The target is a DUF503 domain-containing protein from Anaerolineaceae.

Target sequence: MPTIGLLVIHIHLPHSLSLKQKRSLLKSLLNRLRKEFNISVAEIGLNDHWQESLIACAVVCNDCAFATHSLQKVHTFIENQFPNLPILDHRIECF

Starting nanobody, numbered sequentially along the chain: EVQLVESGGGVVQPGGSLRLSCVASRISVSTNGMAWYRQTPGNQRDWLATILANGKELYADSVKGRFTVSRDNAKNTVYLQMNSLRPEDTALYYCRDGLPRYWGQGTLVTVSS

The two are predicted to dock like this:
């Protein structure tokens, strides 16, 4: 059966001083995630906040355990490769 | 409906201490991340601290070492212990859930001599 995995991530951007700086930092993050993973990713909330963002990553597969594992790898990748963008909270769900 | 109610704000001298409380209704502080923010006039709300469901604590650099977040699951309450307060800590302090959906009303902290 087709399954959609969803990862929602609340990100802090402590060094962003403007909406323009935030969007530049997010562009770098989102582009890197698209290159490293076969996912759909976008900012889904906190769009007008200079120092916060809510992003979501989605993956299509046929097994919820595999989707969850794949999305946990995304979370870990962000923690390891973007320490300047701390993760404040996250949630993974399957549909 | 989810409610977050902050209390414990007041006037304190520089160097003083204050403990804020956030009582949650219809959302569990033991299974959701909870966070503290503050806001000064004309500025966006700034994240200060988070306590995750697993008990891990995260702090903004500006308050690390001076502020401590904690919780009491039995009272469904989150706390912010603020020590070594400075005039620049004067702000309206808010409680929020960690994947943010709900805000409290805020409690005012004034640090002045």

All structures and binding outcomes here are computed predictions, and none has been measured.

## Variant 1: R96Y

Problem: What happens when R96Y puts an aromatic ring at the base of the binder's CDR3?

Solution: Predicted binding is much weaker. Arg96 only grazes target Leu46 and Glu52, yet with tyrosine the nanobody cannot be placed reliably. The rigid ring may fit poorly here.

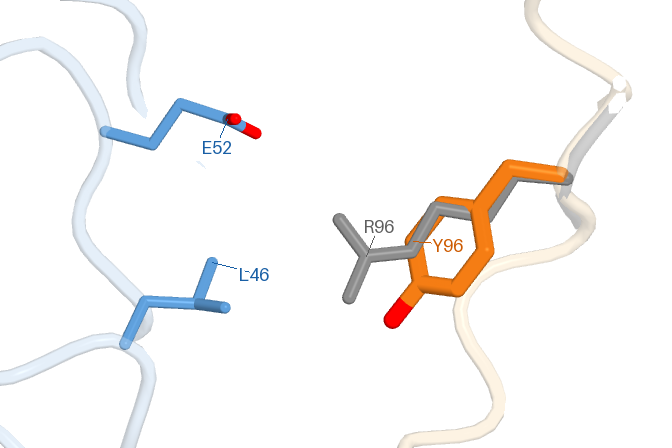
R96Y laid onto the earlier design's pose near target Leu46 and Glu52, with the old side chain gray, the new one orange and target residues blue. Throughout, dashed lines are the polar contacts of just the one model drawn; a bond that most other predictions lack is treated as absent in the text.

## Variant 2: P100Y

Problem: How does P100Y, further along CDR3, affect the starting design?

Solution: The modelled interface deteriorates sharply. Binder Pro100 rests against target His10 and Leu46, whereas tyrosine gives no dependable binding arrangement. The space is probably too tight for so large a ring.

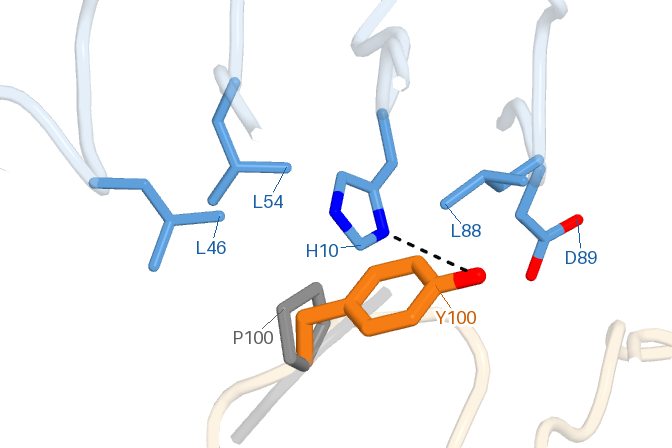
P100Y with target His10, Leu46, Leu54, Leu88 and Asp89.

## Variant 3: M34I

Problem: What does M34I, a hydrophobic exchange in CDR1, do?

Solution: It is predicted to be very harmful. Binder Met34 has no lasting contact with the target, but isoleucine leaves the docking uncertain. Contacts do not explain this; a branched side chain might disturb the nanobody's own core.

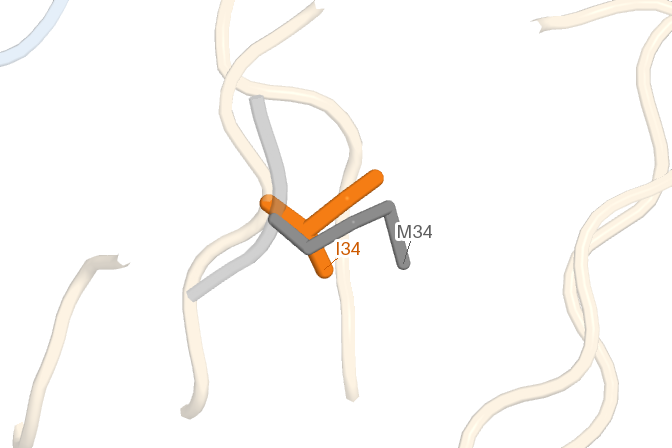
M34I, with no target residue close enough to draw.

## Variant 4: G98Y

Problem: How does the design respond when G98Y replaces a CDR3 glycine?

Solution: Predicted binding becomes far weaker. The backbone of binder Gly98 hydrogen-bonds to target His10, and with tyrosine no convincing complex emerges. A bulky side chain may prevent that close approach.

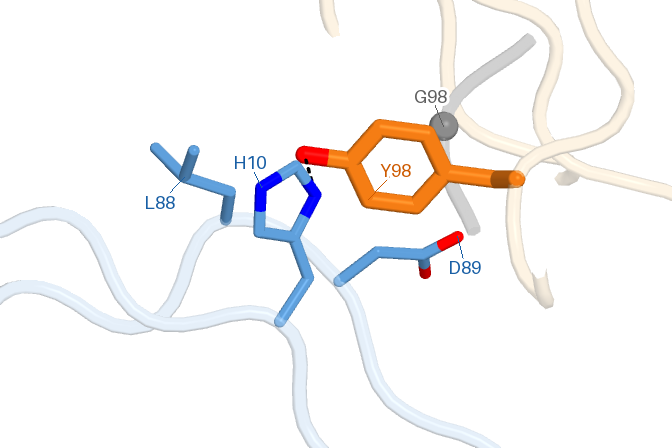
G98Y with target His10, Leu88 and Asp89.

## Variant 5: L52R

Problem: What follows when L52R brings a positive charge into CDR2?

Solution: The modelled interface improves. Binder Leu52 lies against target Asp89, while Arg52 hydrogen-bonds to the backbone of target Ile87 and Leu88. A long hydrogen-bond donor seems to suit this polar patch better than a hydrocarbon. L52R is carried forward.

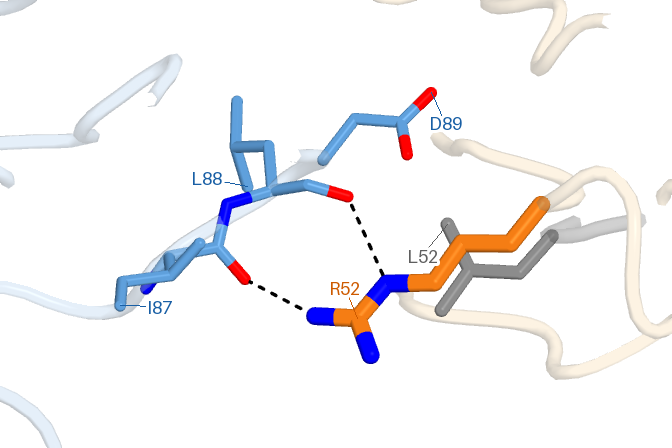
L52R with target Ile87, Leu88 and Asp89.

## Variant 6: G98K

Problem: With binder Arg52 in place, what is the effect of G98K?

Solution: The substitution is predicted to be severely harmful. Binder Gly98 bonds through its backbone to target His10, but the lysine variant finds no reliable placement. Although target Asp89 offers an opposite charge nearby, lysine may be too long for the site.

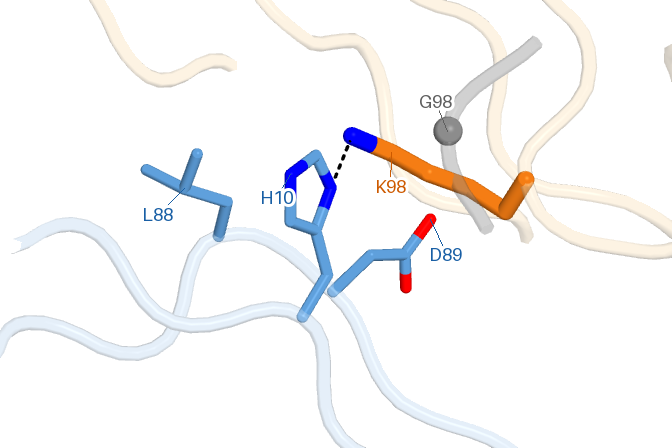
G98K with target His10, Leu88 and Asp89.

## Variant 7: T50W

Problem: How does T50W in CDR2 compare with the best design so far?

Solution: Its predicted binding is much weaker. Binder Thr50 just brushes target Leu88, and tryptophan leaves the binding mode unresolved. Any spare room there is probably too small for an indole.

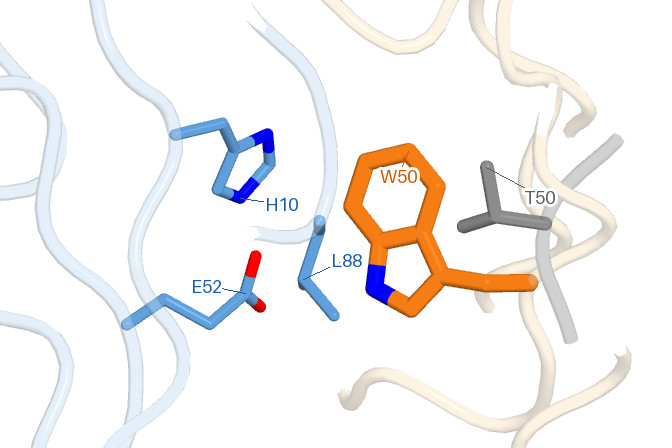
T50W with target His10, Glu52 and Leu88.

## Variant 8: P100I

Problem: What comes of P100I, which puts a branched aliphatic residue in CDR3?

Solution: The modelled interface deteriorates. Like proline, binder Ile100 touches target His10 and Leu46, but its neighbour Leu99 loses contact with target Val8. The extra bulk may shift the loop.

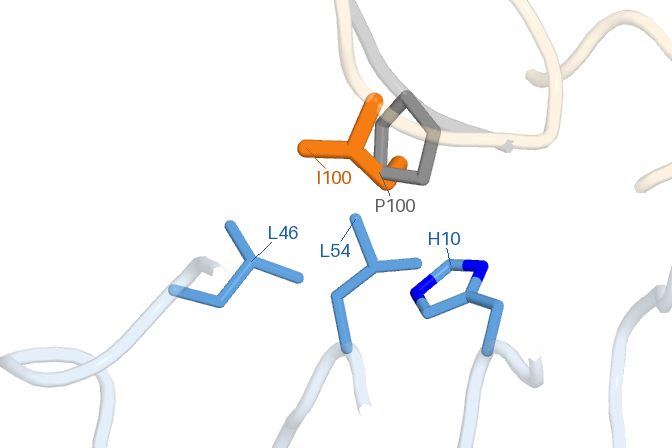
P100I with target His10, Leu46 and Leu54.

## Variant 9: N32R/R52P

Problem: What happens when N32R/R52P alters CDR1 and CDR2 together?

Solution: Predicted binding is far weaker. Beforehand, binder Asn32 skims target Arg91, and binder Arg52 bonds to the backbone of target Ile87 and Leu88. Afterwards, no trustworthy complex is predicted. Proline cannot donate those bonds, and Arg32 might repel the target's arginine, but the two effects cannot be separated.

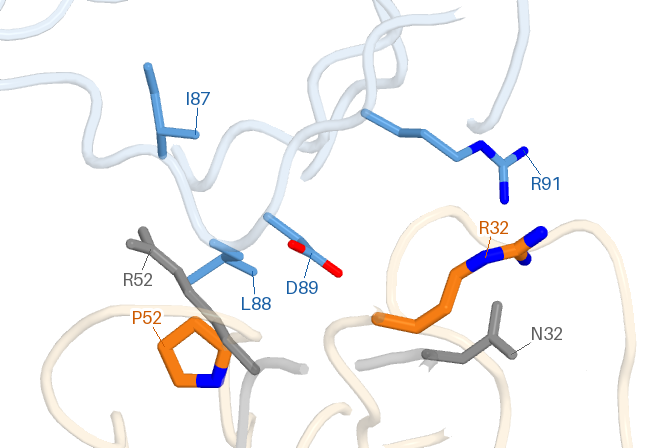
N32R/R52P with target Ile87, Leu88, Asp89 and Arg91.

## Variant 10: G98N

Problem: How does G98N, which adds an amide side chain to CDR3, fare?

Solution: Predicted binding is essentially unchanged. Binder Asn98 keeps the backbone hydrogen bond to target His10, and both touches and hydrogen-bonds to target Asp89. Binder Arg52 also gains contact with that aspartate. A compact polar residue apparently fits where tyrosine and lysine do not, but its extra contacts bring no clear benefit, so Gly98 stays.

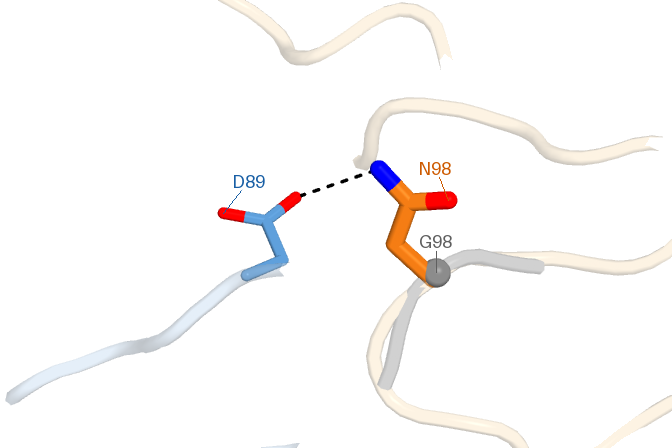
G98N with target Asp89.

## Variant 11: T50Y/P100V

Problem: What is the combined effect of T50Y/P100V in CDR2 and CDR3?

Solution: The pair is predicted to be harmful. Where threonine hardly reaches target Leu88, binder Tyr50 lies against it and against target Asp89, hydrogen-bonding to the latter. Binder Val100 keeps target Leu46 but trades His10 for Leu54.

Elsewhere in the binder, Arg96 gains a salt bridge to target Glu52, Arg101 no longer sits near target Arg91, and Leu99 loses target Val8. Much of this looks favorable, so the contacts do not readily explain the result.

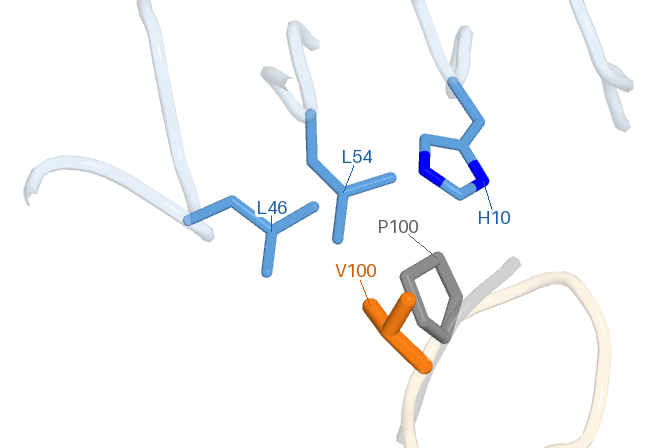
P100V with target His10, Leu46 and Leu54.

## Variant 12: T50V/R96I

Problem: What results when T50V/R96I makes a CDR2 and a CDR3 position hydrophobic?

Solution: Predicted binding is stronger. Binder Val50 settles against target Leu88, which threonine only brushes. Binder Ile96 gives up arginine's faint contacts with target Leu46 and Glu52. The backbone of binder Gly33 gains a hydrogen bond to target Asp89, while binder Arg52 loses its bond to target Leu88 and binder Leu99 leaves target Val8.

Swapping threonine's hydroxyl for a methyl plausibly suits the target's leucine, but neither substitution is tested alone. Both are carried forward alongside L52R.

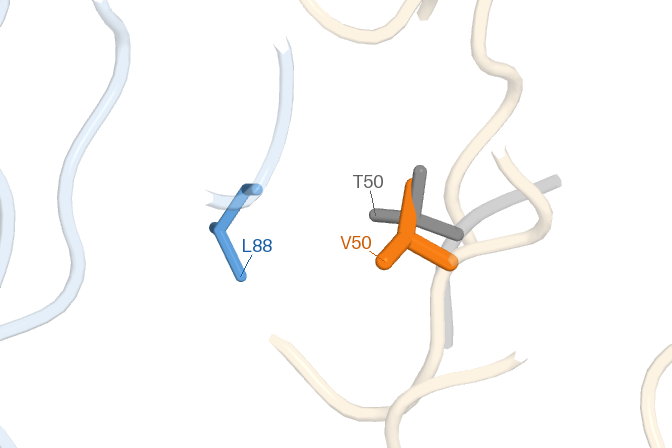
T50V with target Leu88.

## Variant 13: P100A

Problem: How does the best design so far respond to P100A, which removes the proline ring from CDR3?

Solution: The modelled interface improves. Binder Ala100 keeps proline's contact with target Leu46 and drops the one with His10. In the binder's framework, Gln44 gains packing against target Trp50 and Arg45 forms a salt bridge with target Glu52. In CDR2, Leu58 parts from target Leu88. The smaller residue may let the nanobody settle differently. P100A is kept.

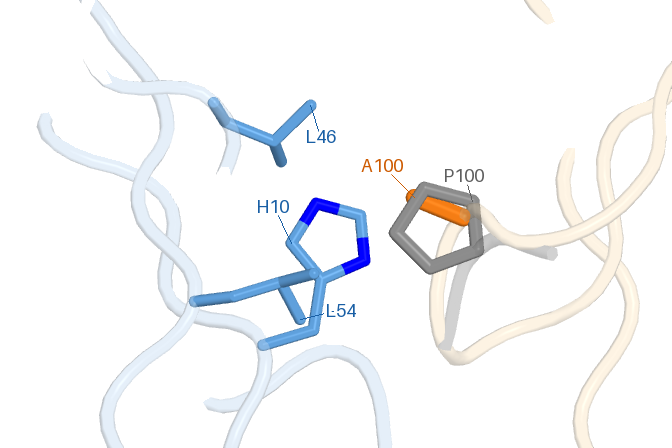
P100A with target His10, Leu46 and Leu54.

## Variant 14: R52K/L99F

Problem: What does R52K/L99F do, keeping a cation in CDR2 and a hydrophobe in CDR3?

Solution: Predicted binding is weaker. In the best design so far, binder Arg52 now forms a salt bridge with target Glu79. Lys52 instead bonds to the backbone of target Ile87 and touches Leu88. Binder Phe99 retains leucine's contacts with target Asp89, His90 and Arg91, and adds Val8. Losing the salt bridge may outweigh that packing, though either substitution could be responsible.

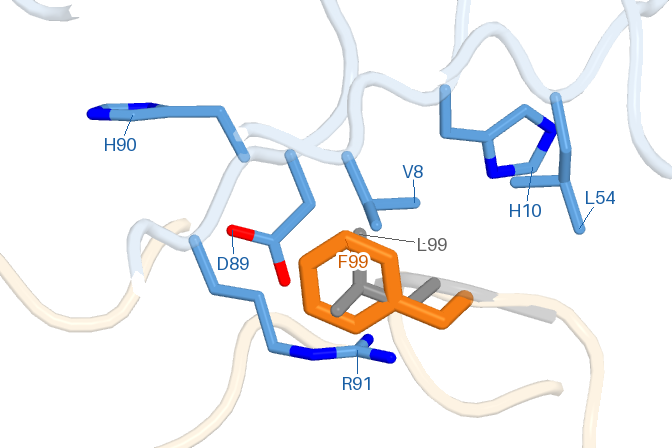
L99F with target Val8, His10, Leu54, Asp89, His90 and Arg91.

## Variant 15: G33P

Problem: What happens when G33P stiffens CDR1?

Solution: The modelled interface deteriorates greatly. Binder Gly33 makes a backbone hydrogen bond to target Asp89, whereas Pro33 merely leans on that residue. Binder Leu99 also loses target His90. Proline's missing amide hydrogen and restricted backbone are both plausible causes.

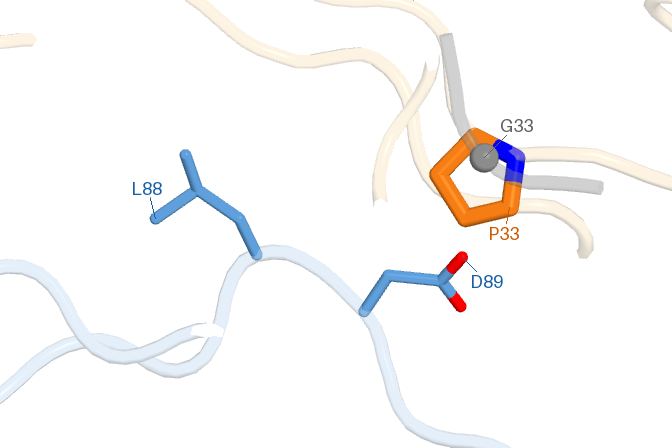
G33P with target Leu88 and Asp89.

## Variant 16: A100G

Problem: What is the effect of removing a CDR3 methyl group with A100G?

Solution: It is predicted to be harmful. Binder Ala100 nestles against target Leu46, while glycine loses that contact and only grazes target His10. The methyl probably supplies useful packing, and glycine may also loosen the loop.

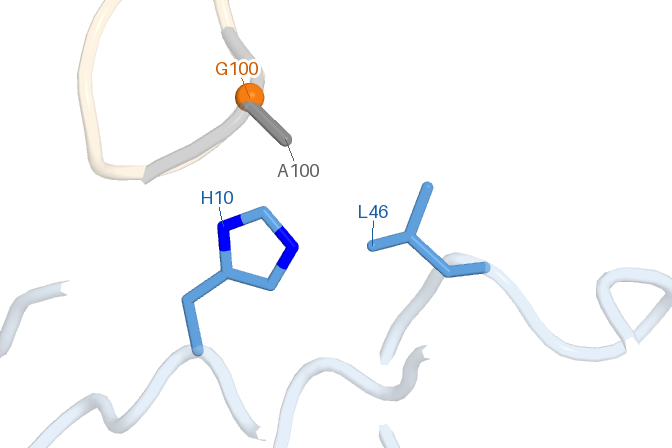
A100G with target His10 and Leu46.

## Variant 17: L99I/R101K

Problem: How does L99I/R101K, a pair of conservative CDR3 substitutions, perform?

Solution: Predicted binding is much weaker. Binder Ile99 keeps target Arg91 and gains Val8, but loses leucine's contacts with Asp89 and His90. Binder Arg101 sits near the like-charged target Arg91, whereas Lys101 has no persistent partner.

Elsewhere in the binder, Tyr37 gains a hydrogen bond to target His10, Arg52 bonds to the backbone of target Leu88, and Leu58 touches that same leucine. Binder Arg45, however, loses its salt bridge to target Glu52. The losses may matter more than the gains, but neither substitution can be singled out.

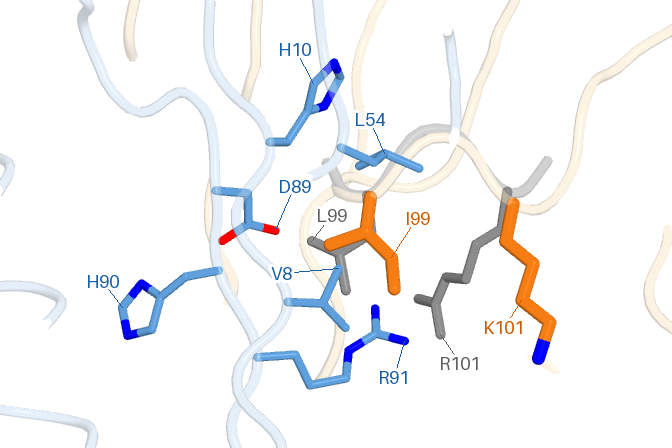
L99I/R101K with target Val8, His10, Leu54, Asp89, His90 and Arg91.

## The best design and what the target favors

The best design overall carries T50V/L52R/R96I/P100A. Its predicted binding is much stronger than that of the starting nanobody, and its interface is modelled with confidence.

Final sequence: EVQLVESGGGVVQPGGSLRLSCVASRISVSTNGMAWYRQTPGNQRDWLAVIRANGKELYADSVKGRFTVSRDNAKNTVYLQMNSLRPEDTALYYCIDGLARYWGQGTLVTVSS

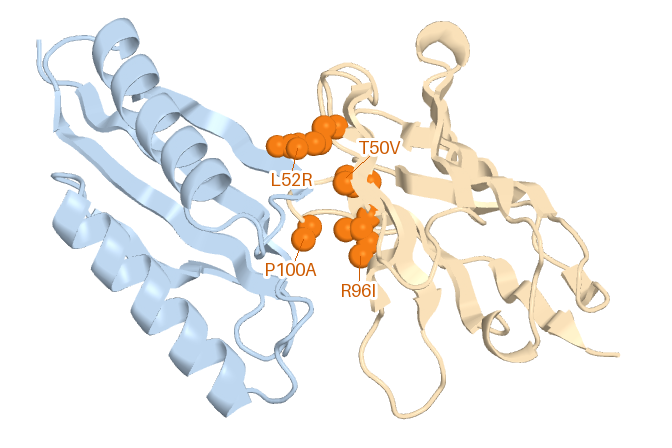
The final complex, with the target pale blue, the binder pale orange and side chains that differ from the start as orange spheres.

The predictions favor a binder that covers the target's strands with modest hydrophobic side chains: Val50 on target Leu88, Leu99 across target Asp89, His90 and Arg91, and Ala100 on target Leu46. Alanine does best at binder position 100, ahead of both glycine and the larger residues tried. Ile96 makes no stable target contact, and it and Val50 are supported only as a pair.

Polar contacts complete the modelled interface. Binder Gly33 and Gly98 offer backbone hydrogen bonds to target Asp89 and His10, respectively, with asparagine tolerated at 98. Arginine is favored at binder position 52, where it reaches target Glu79. In the framework, Tyr37 and Arg45 engage target Glu52, Gln44 bonds to the backbone of target Asp48 and Trp50, and Trp47 covers target His12 and Leu88, although none of these is varied.

The predictions argue against tyrosine at binder positions 96, 98 and 100, tryptophan at 50, lysine at 98, proline at 33 and isoleucine at 34. Overall, they favor a close fit with preserved backbone hydrogen bonds over added bulk or extra contacts alone.